# Fitting a minibinder to a STAS/SEC14 domain

The binder covers a β-strand, a neighboring helix rich in acidic residues, and a patch near the C-terminus of its target, a STAS/SEC14 domain-containing protein from Plesiocystis pacifica. The 68-residue minibinder pairs its fourth strand with the target's strand and lays its helix against the target's helix.

Target sequence: MRGEQSGTVVLDWCAPLLLIEWHGLVADMPTLTEYFDALEDTFDALDAAGERCLVLTYSDGEGRPPAHVRRYISERMKASYAQVERIRIAQAMVVLKPGVRTFMKVLGFVDARMRQPMLATMEEGRQWVRETLTAEGLPIPSSLDRPYEPPGAVGT

Starting binder: LDIRIRRFSDDEFVVFVEDRGELREAARFFNDDGRDYHLRLVFSPKTNGRELLEFFRRLLRRFLRFFR

Folding the sequences together gives this model.
Amino acid sequence: MRGEQSGTVVLDWCAPLLLIEWHGLVADMPTLTEYFDALEDTFDALDAAGERCLVLTYSDGEGRPPAHVRRYISERMKASYAQVERIRIAQAMVVLKPGVRTFMKVLGFVDARMRQPMLATMEEGRQWVRETLTAEGLPIPSSLDRPYEPPGAVGT
Amino acid sequence: LDIRIRRFSDDEFVVFVEDRGELREAARFFNDDGRDYHLRLVFSPKTNGRELLEFFRRLLRRFLRFFR
Repeated sequence: MRGEQSGTVVLDWCAPLLLIEWHGLVADMPTLTEYFDALEDTFDALDAAGERCLVLTYSDGEGRPPAHVRRYISERMKASYAQVERIRIAQAMVVLKPGVRTFMKVLGFVDARMRQPMLATMEEGRQWVRETLTAEGLPIPSSLDRPYEPPGAVGT
Repeated sequence: LDIRIRRFSDDEFVVFVEDRGELREAARFFNDDGRDYHLRLVFSPKTNGRELLEFFRRLLRRFLRFFR
């Protein structure tokens, strides 16, 4: 579970877009802890500055993490719920795997907090960001002017 | 765990972690023509570590504090 096959989480900020990328199956508890600590610091900084953000989440993995990992993720997400509601303009999710996307849509029917646009590709996700920010009268982050590059594109 | 920083300018740097001779990107900061700042952090088992975690927290506080 630890290390060799655990996936990667990316936290990408280019105002007003907070892009969160889940690559592979992320089950490493220290990795998740560092990620959630950084995410909380991000929300704290935005909150203190009176800034709001658009959230796009991306997932390309399949399978389910062990139950204790799922519980930890749920607990960490719940800890920031009220703060996120103050800061978040809107949110959407890109889920590459069709089965996972369908499952996430079902969760949205039973839990309004999980109800959000479910998109199939990063291109669709980036277009949703452009449309949403334009509708809100907010600037388009310059990161969208460049092609999307997944982590690990630059090696030694 | 070795942390290495490559600074390309005042407005662009990349943080690498060296593990068994392989460098992996752990963070990137970029100011695109003064328009905005782009911060991208990569979390994985190979970037975990007491020193790296503290470095990430300092980066976030510094850049987010002064952003907008």

All structures and binding outcomes here are predictions, with no experimental measurements behind them. Each step swaps residues in the reference, the best binder so far.

## Step 1: H38R+F63Y

Binder His38, on the pairing strand, hydrogen-bonds to target Asp12 and Arg146, while Phe63 in the binder's helix has no steady contact. Judged against the reference, the pair improves predicted binding and is carried forward.

The new Arg38 forms a salt bridge with target Asp12, and Tyr63 makes no steady contact. Charge pairing is the likely benefit, though neither swap is tested alone.

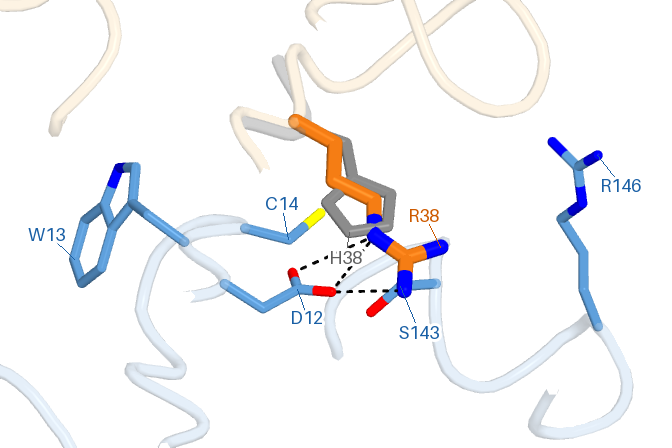
H38R with target Asp12, Cys14 and Arg146, showing the old side chain in gray, the new in orange and target residues in blue. These views use one predicted model apiece and draw its polar contacts as dashes; the description keeps to bonds found in a majority of the models.

## Step 2: V42N+F43L

On the same strand, Val42 only grazes the target, while Phe43 pairs with target Val9 and rests against Val9, Glu34, Tyr35 and Ala38. With these swaps, binding would be expected to improve, and both are kept.

Binder Asn42 remains peripheral, and Leu43 retains every partner but Ala38. Leucine may fit better between the target's strand and helix, but the credit cannot be divided.

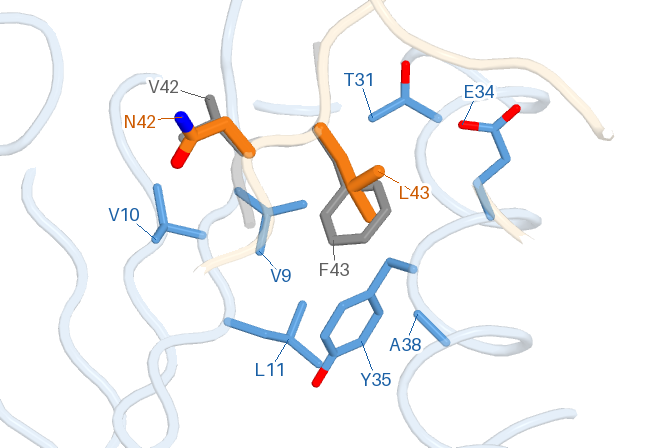
V42N+F43L with target Val9, Glu34, Tyr35 and Ala38.

## Step 3: R24I+R38A

Binder Arg24, on the third strand, has no steady partner. Arg38 bridges to target Asp12 and touches Cys14 and Ser143. Per the model, the pair probably lowers affinity sharply, so the reference stands.

Ala38 scarcely reaches the target. The lost salt bridge is a plausible cause, although Ile24 may contribute.

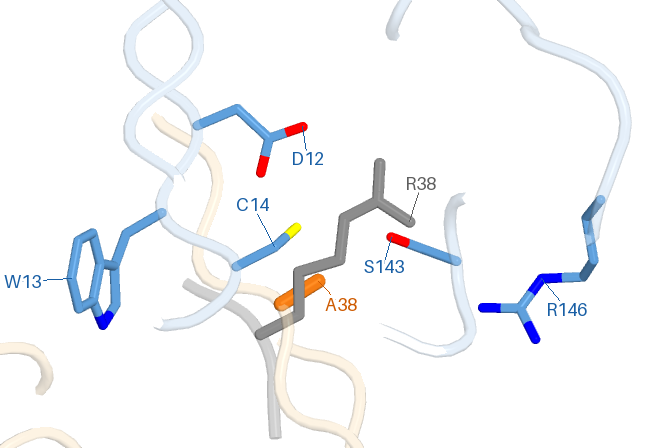
R38A with target Asp12, Cys14 and Ser143.

## Step 4: R57P

Arg57, in the binder's helix, forms a salt bridge with target Asp41. The R57P variant shows poorer predicted binding and is dropped.

Proline still touches Asp41 but carries no charge. It also lacks a backbone amide hydrogen, so it probably disturbs the helix.

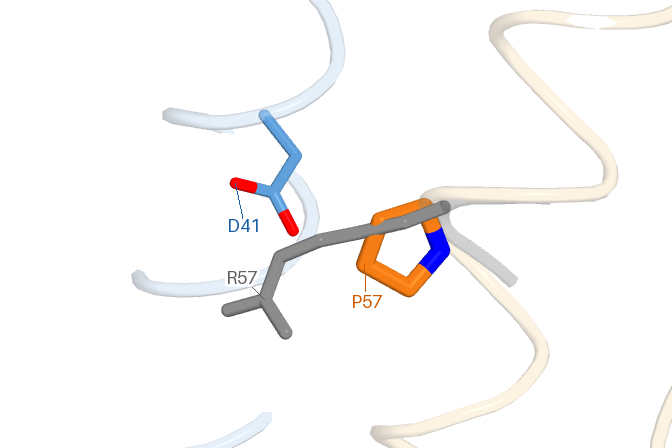
R57P with target Asp41.

## Step 5: N48T+L53I

The binder's loop residue Asn48 brushes target Glu34, and its helical Leu53 lies against target Glu34, Asp37 and Ala38. The sequence containing both swaps is predicted to bind about as tightly as the reference, which stays.

Thr48 settles against target Thr31 and Glu34, while Ile53 keeps only Glu34. The gain and loss may cancel.

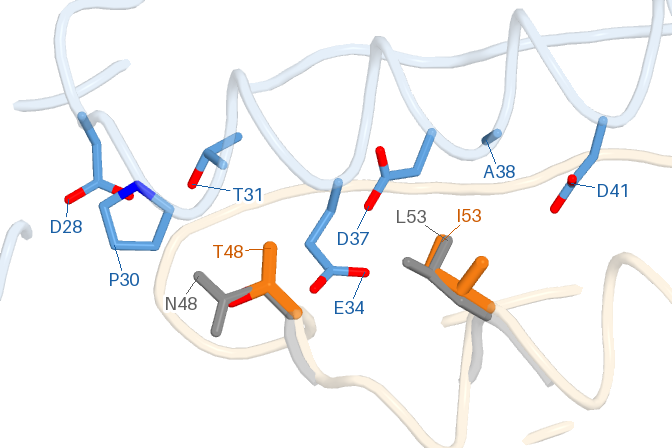
N48T+L53I with target Thr31, Glu34, Asp37 and Ala38.

## Step 6: R38I

Binder Arg38 contacts target Asp12, Cys14 and Ser143. Judged against the reference, R38I greatly diminishes predicted binding and is set aside.

Isoleucine touches only Cys14. This single swap suggests that hydrophobic bulk cannot replace arginine's reach and charge.

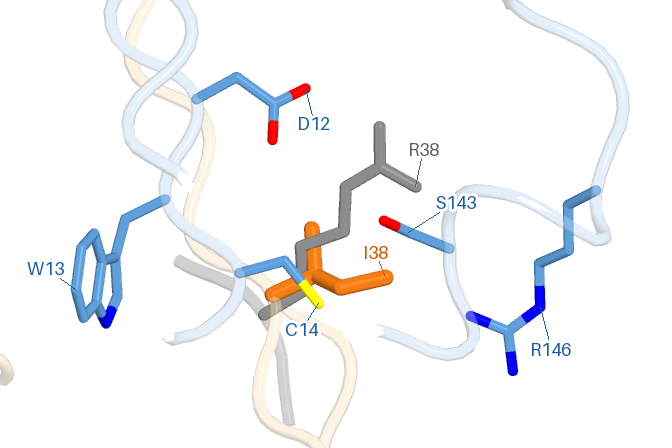
R38I with target Asp12, Cys14 and Ser143.

## Step 7: E25Y+D36G

Binder Glu25, on the third strand, has no steady contact. Asp36, early in the fourth, touches target Cys14 and hydrogen-bonds to Ser142. If both swaps were made, binding would be expected to suffer badly, so neither is kept.

The variant cannot be placed reliably on the target. Glycine may loosen the strand, but an effect of Tyr25 cannot be excluded.

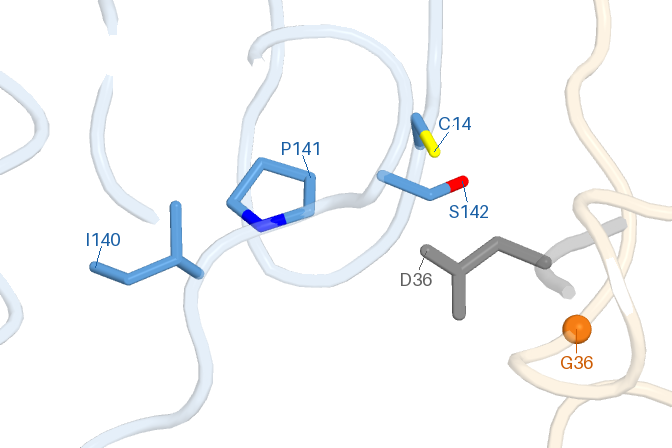
D36G with target Cys14 and Ser142.

## Step 8: R40K

Arg40, midway along the binder's pairing strand, lies over target Val10 and Asp12. Per the model, R40K probably leaves affinity about the same, and arginine stays.

Lysine keeps the Asp12 contact, suggesting that either long, positive side chain suits this acidic spot.

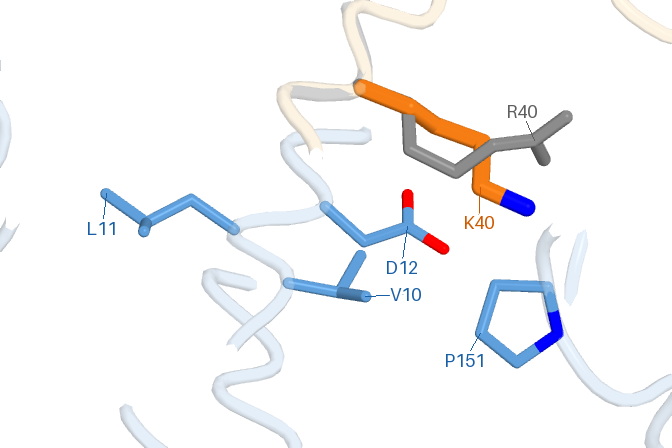
R40K with target Val10 and Asp12.

## Step 9: R24K+R35L

Binder Arg24 has no steady partner, whereas Arg35, at the start of the pairing strand, touches target Ser142 and bridges to Asp145. The variant shows far poorer predicted binding and is discarded.

No dependable bound structure emerges. Suspicion falls on R35L, which removes a charge, though both swaps could matter.

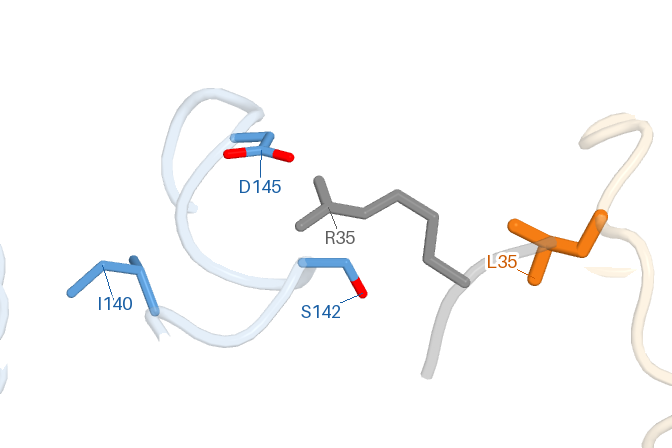
R35L overlaid on the reference pose, with target Ser142 and Asp145.

## Step 10: R35M

Here binder Arg35, the partner of target Ser142 and Asp145, changes alone. The sequence containing R35M is predicted to bind much more loosely and is not kept.

Its placement is also uncertain. Methionine is long but neutral, so arginine's charged tip probably matters, either to the interface or to the binder's own fold.

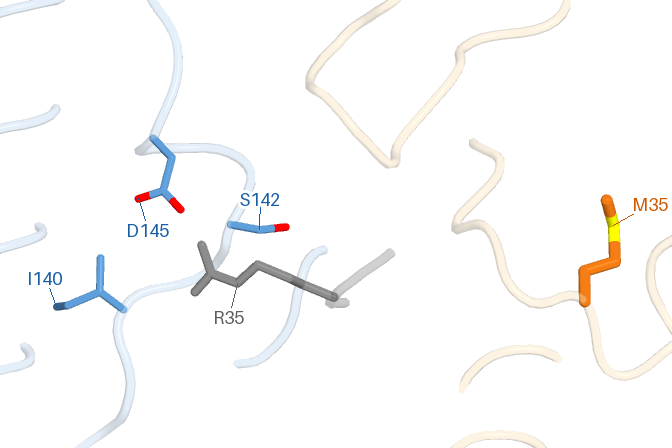
R35M overlaid on the reference pose, with target Ser142 and Asp145.

## Step 11: D33T

Asp33, in the binder loop before the pairing strand, forms a salt bridge with target Arg146. Judged against the reference, D33T greatly weakens computed binding and is dropped.

The model settles on no trustworthy complex. Beyond removing a charge, β-branched threonine may distort a turn that aspartate suits.

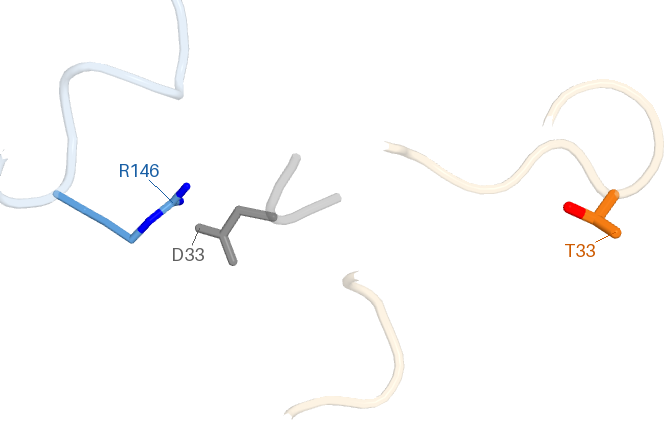
D33T overlaid on the reference pose, with target Arg146.

## Step 12: L39S+R68H

Binder Leu39 shares a backbone hydrogen bond with target Trp13, and the terminal Arg68 grazes target Ala49. With these swaps, modelled binding would be severely compromised, so the reference stands.

Ser39 keeps the backbone bond, and His68 has no steady contact. These small changes do not explain the loss, though serine may weaken the binder's hydrophobic core.

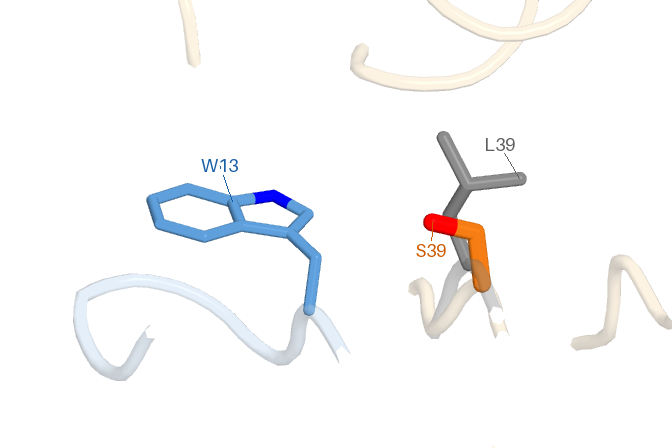
L39S with target Trp13.

## Step 13: D36I

Binder Asp36 touches target Cys14 and hydrogen-bonds to Ser142. Per the model, D36I probably boosts affinity, and it joins the reference.

Ile36 makes no steady contact, and binder Asp32 and Asp33 lose their bridges to target Arg146, while binder Arg40 regains one to target Glu21. The contacts offer little explanation. Isoleucine favors β-strands and may stiffen this one, which would fit the opposite result with the glycine-containing variant.

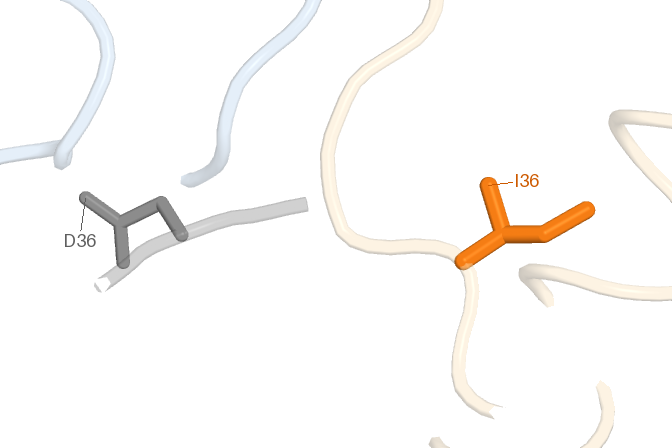
D36I, with the earlier binder overlaid on the variant's pose.

## Step 14: L43S+Y63L

Binder Leu43 nestles among target Val9, Glu34 and Tyr35. Binder Tyr63 by now rests on target Trp13 and hydrogen-bonds to it and to Glu51. The variant shows much poorer predicted binding and is set aside.

Its bound arrangement is unresolved. Losing nonpolar packing at one site, the aromatic ring and hydroxyl at the other, or both could be responsible.

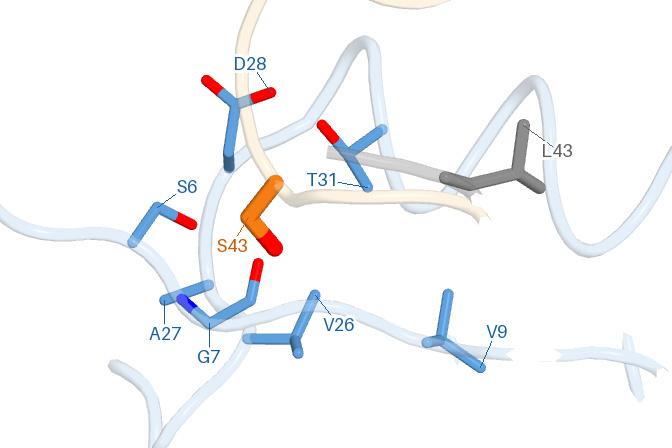
L43S overlaid on the reference pose, with target Val9, Asp28 and Thr31.

## Step 15: R61D

Arg61, in the binder's helix, has no steady target contact in the current reference. The sequence containing R61D is predicted to bind more tightly and becomes the reference.

Asp61 sits near target Asp41, a like charge, so its own contacts do not explain the gain. A small shift of the binder may help, since Leu39 now leans on target Trp13 and Arg40 hydrogen-bonds to the backbone of target Glu149.

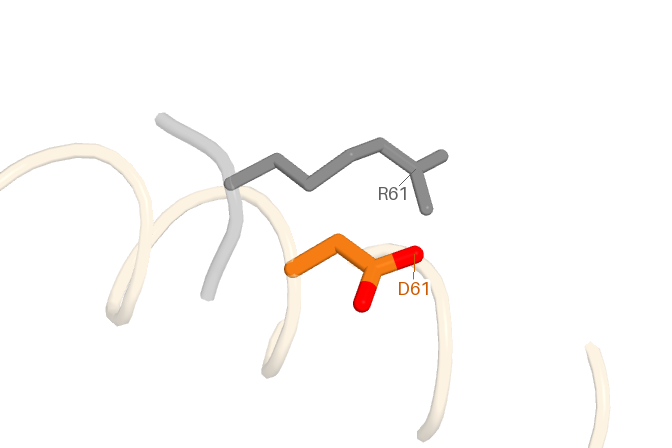
Close-up of R61D.

## Step 16: G34D+L53I

The binder's loop residue Gly34 has no steady partner, and its Leu53 touches target Glu34. Judged against the reference, the pair greatly diminishes predicted binding and is dropped.

No reliable complex is found. Because L53I was tolerated alongside N48T, G34D is the likelier cause.

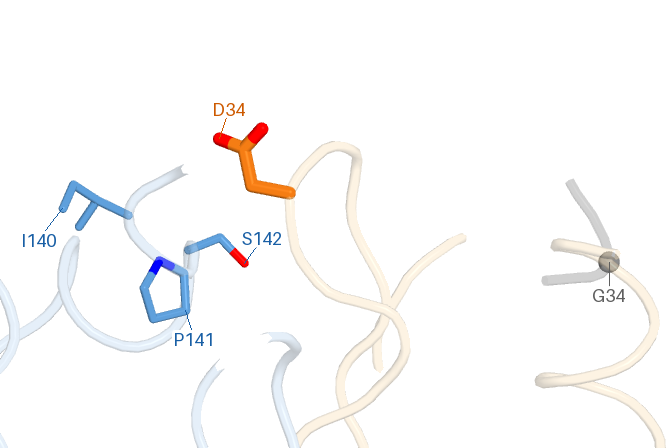
G34D overlaid on the reference pose, with target Ile140, Pro141 and Ser142.

## Step 17: G34D+K46E

Binder Gly34 makes no steady contact, and Lys46, in the loop after the pairing strand, brushes target Gln5. If both were swapped, binding would be expected to fall steeply, so the reference stays.

Placement is again uncertain. Both G34D variants fare badly, suggesting that the turn needs glycine's backbone freedom, although G34D is never tested alone.

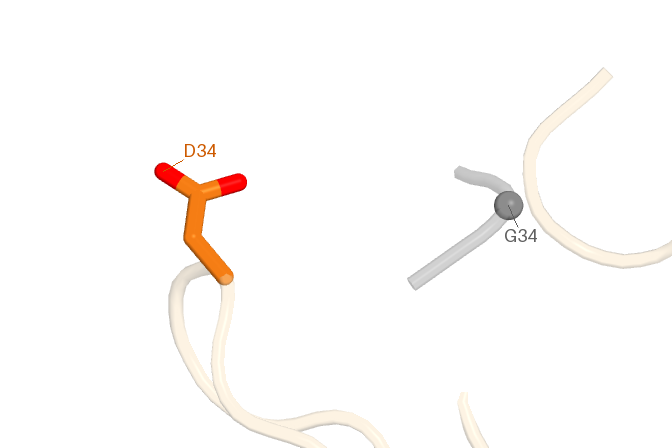
G34D overlaid on the reference pose.

## The resulting design and what the target wants

The best design carries D36I+H38R+V42N+F43L+R61D+F63Y. It is predicted to bind far better than the start, with a confidently modelled interface.

Final binder: LDIRIRRFSDDEFVVFVEDRGELREAARFFNDDGRIYRLRLNLSPKTNGRELLEFFRRLLDRYLRFFR

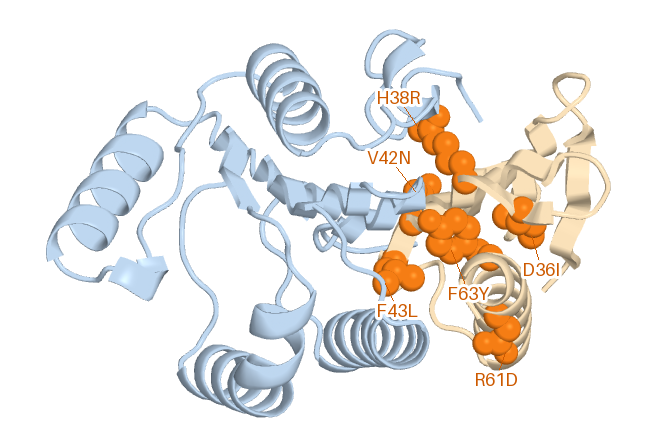
The final complex, with the target pale blue, the binder pale orange and the changed side chains as orange spheres.

The predictions favor a binder strand whose Leu39, Leu41 and Leu43 pair through the backbone with target Trp13, Leu11 and Val9. Between these leucines, long positive side chains meet target Asp12: arginine at 38, and arginine or lysine at 40. Strand-forming isoleucine is favored at 36.

The binder's helix supplies nonpolar and aromatic packing. Leu60 and Tyr63 cover target Trp13, while Leu53, Leu64 and Phe67 lie along the target's helix. Aspartate is preferred to arginine at binder position 61, for unclear reasons.

The predictions argue against proline in that helix, nonpolar replacements for binder Arg35 or Arg38 and, less certainly, serine at 39 or 43. They also favor leaving binder Asp33, Gly34 and Arg35 intact. None holds a steady target contact in the final model, but together they may position the pairing strand.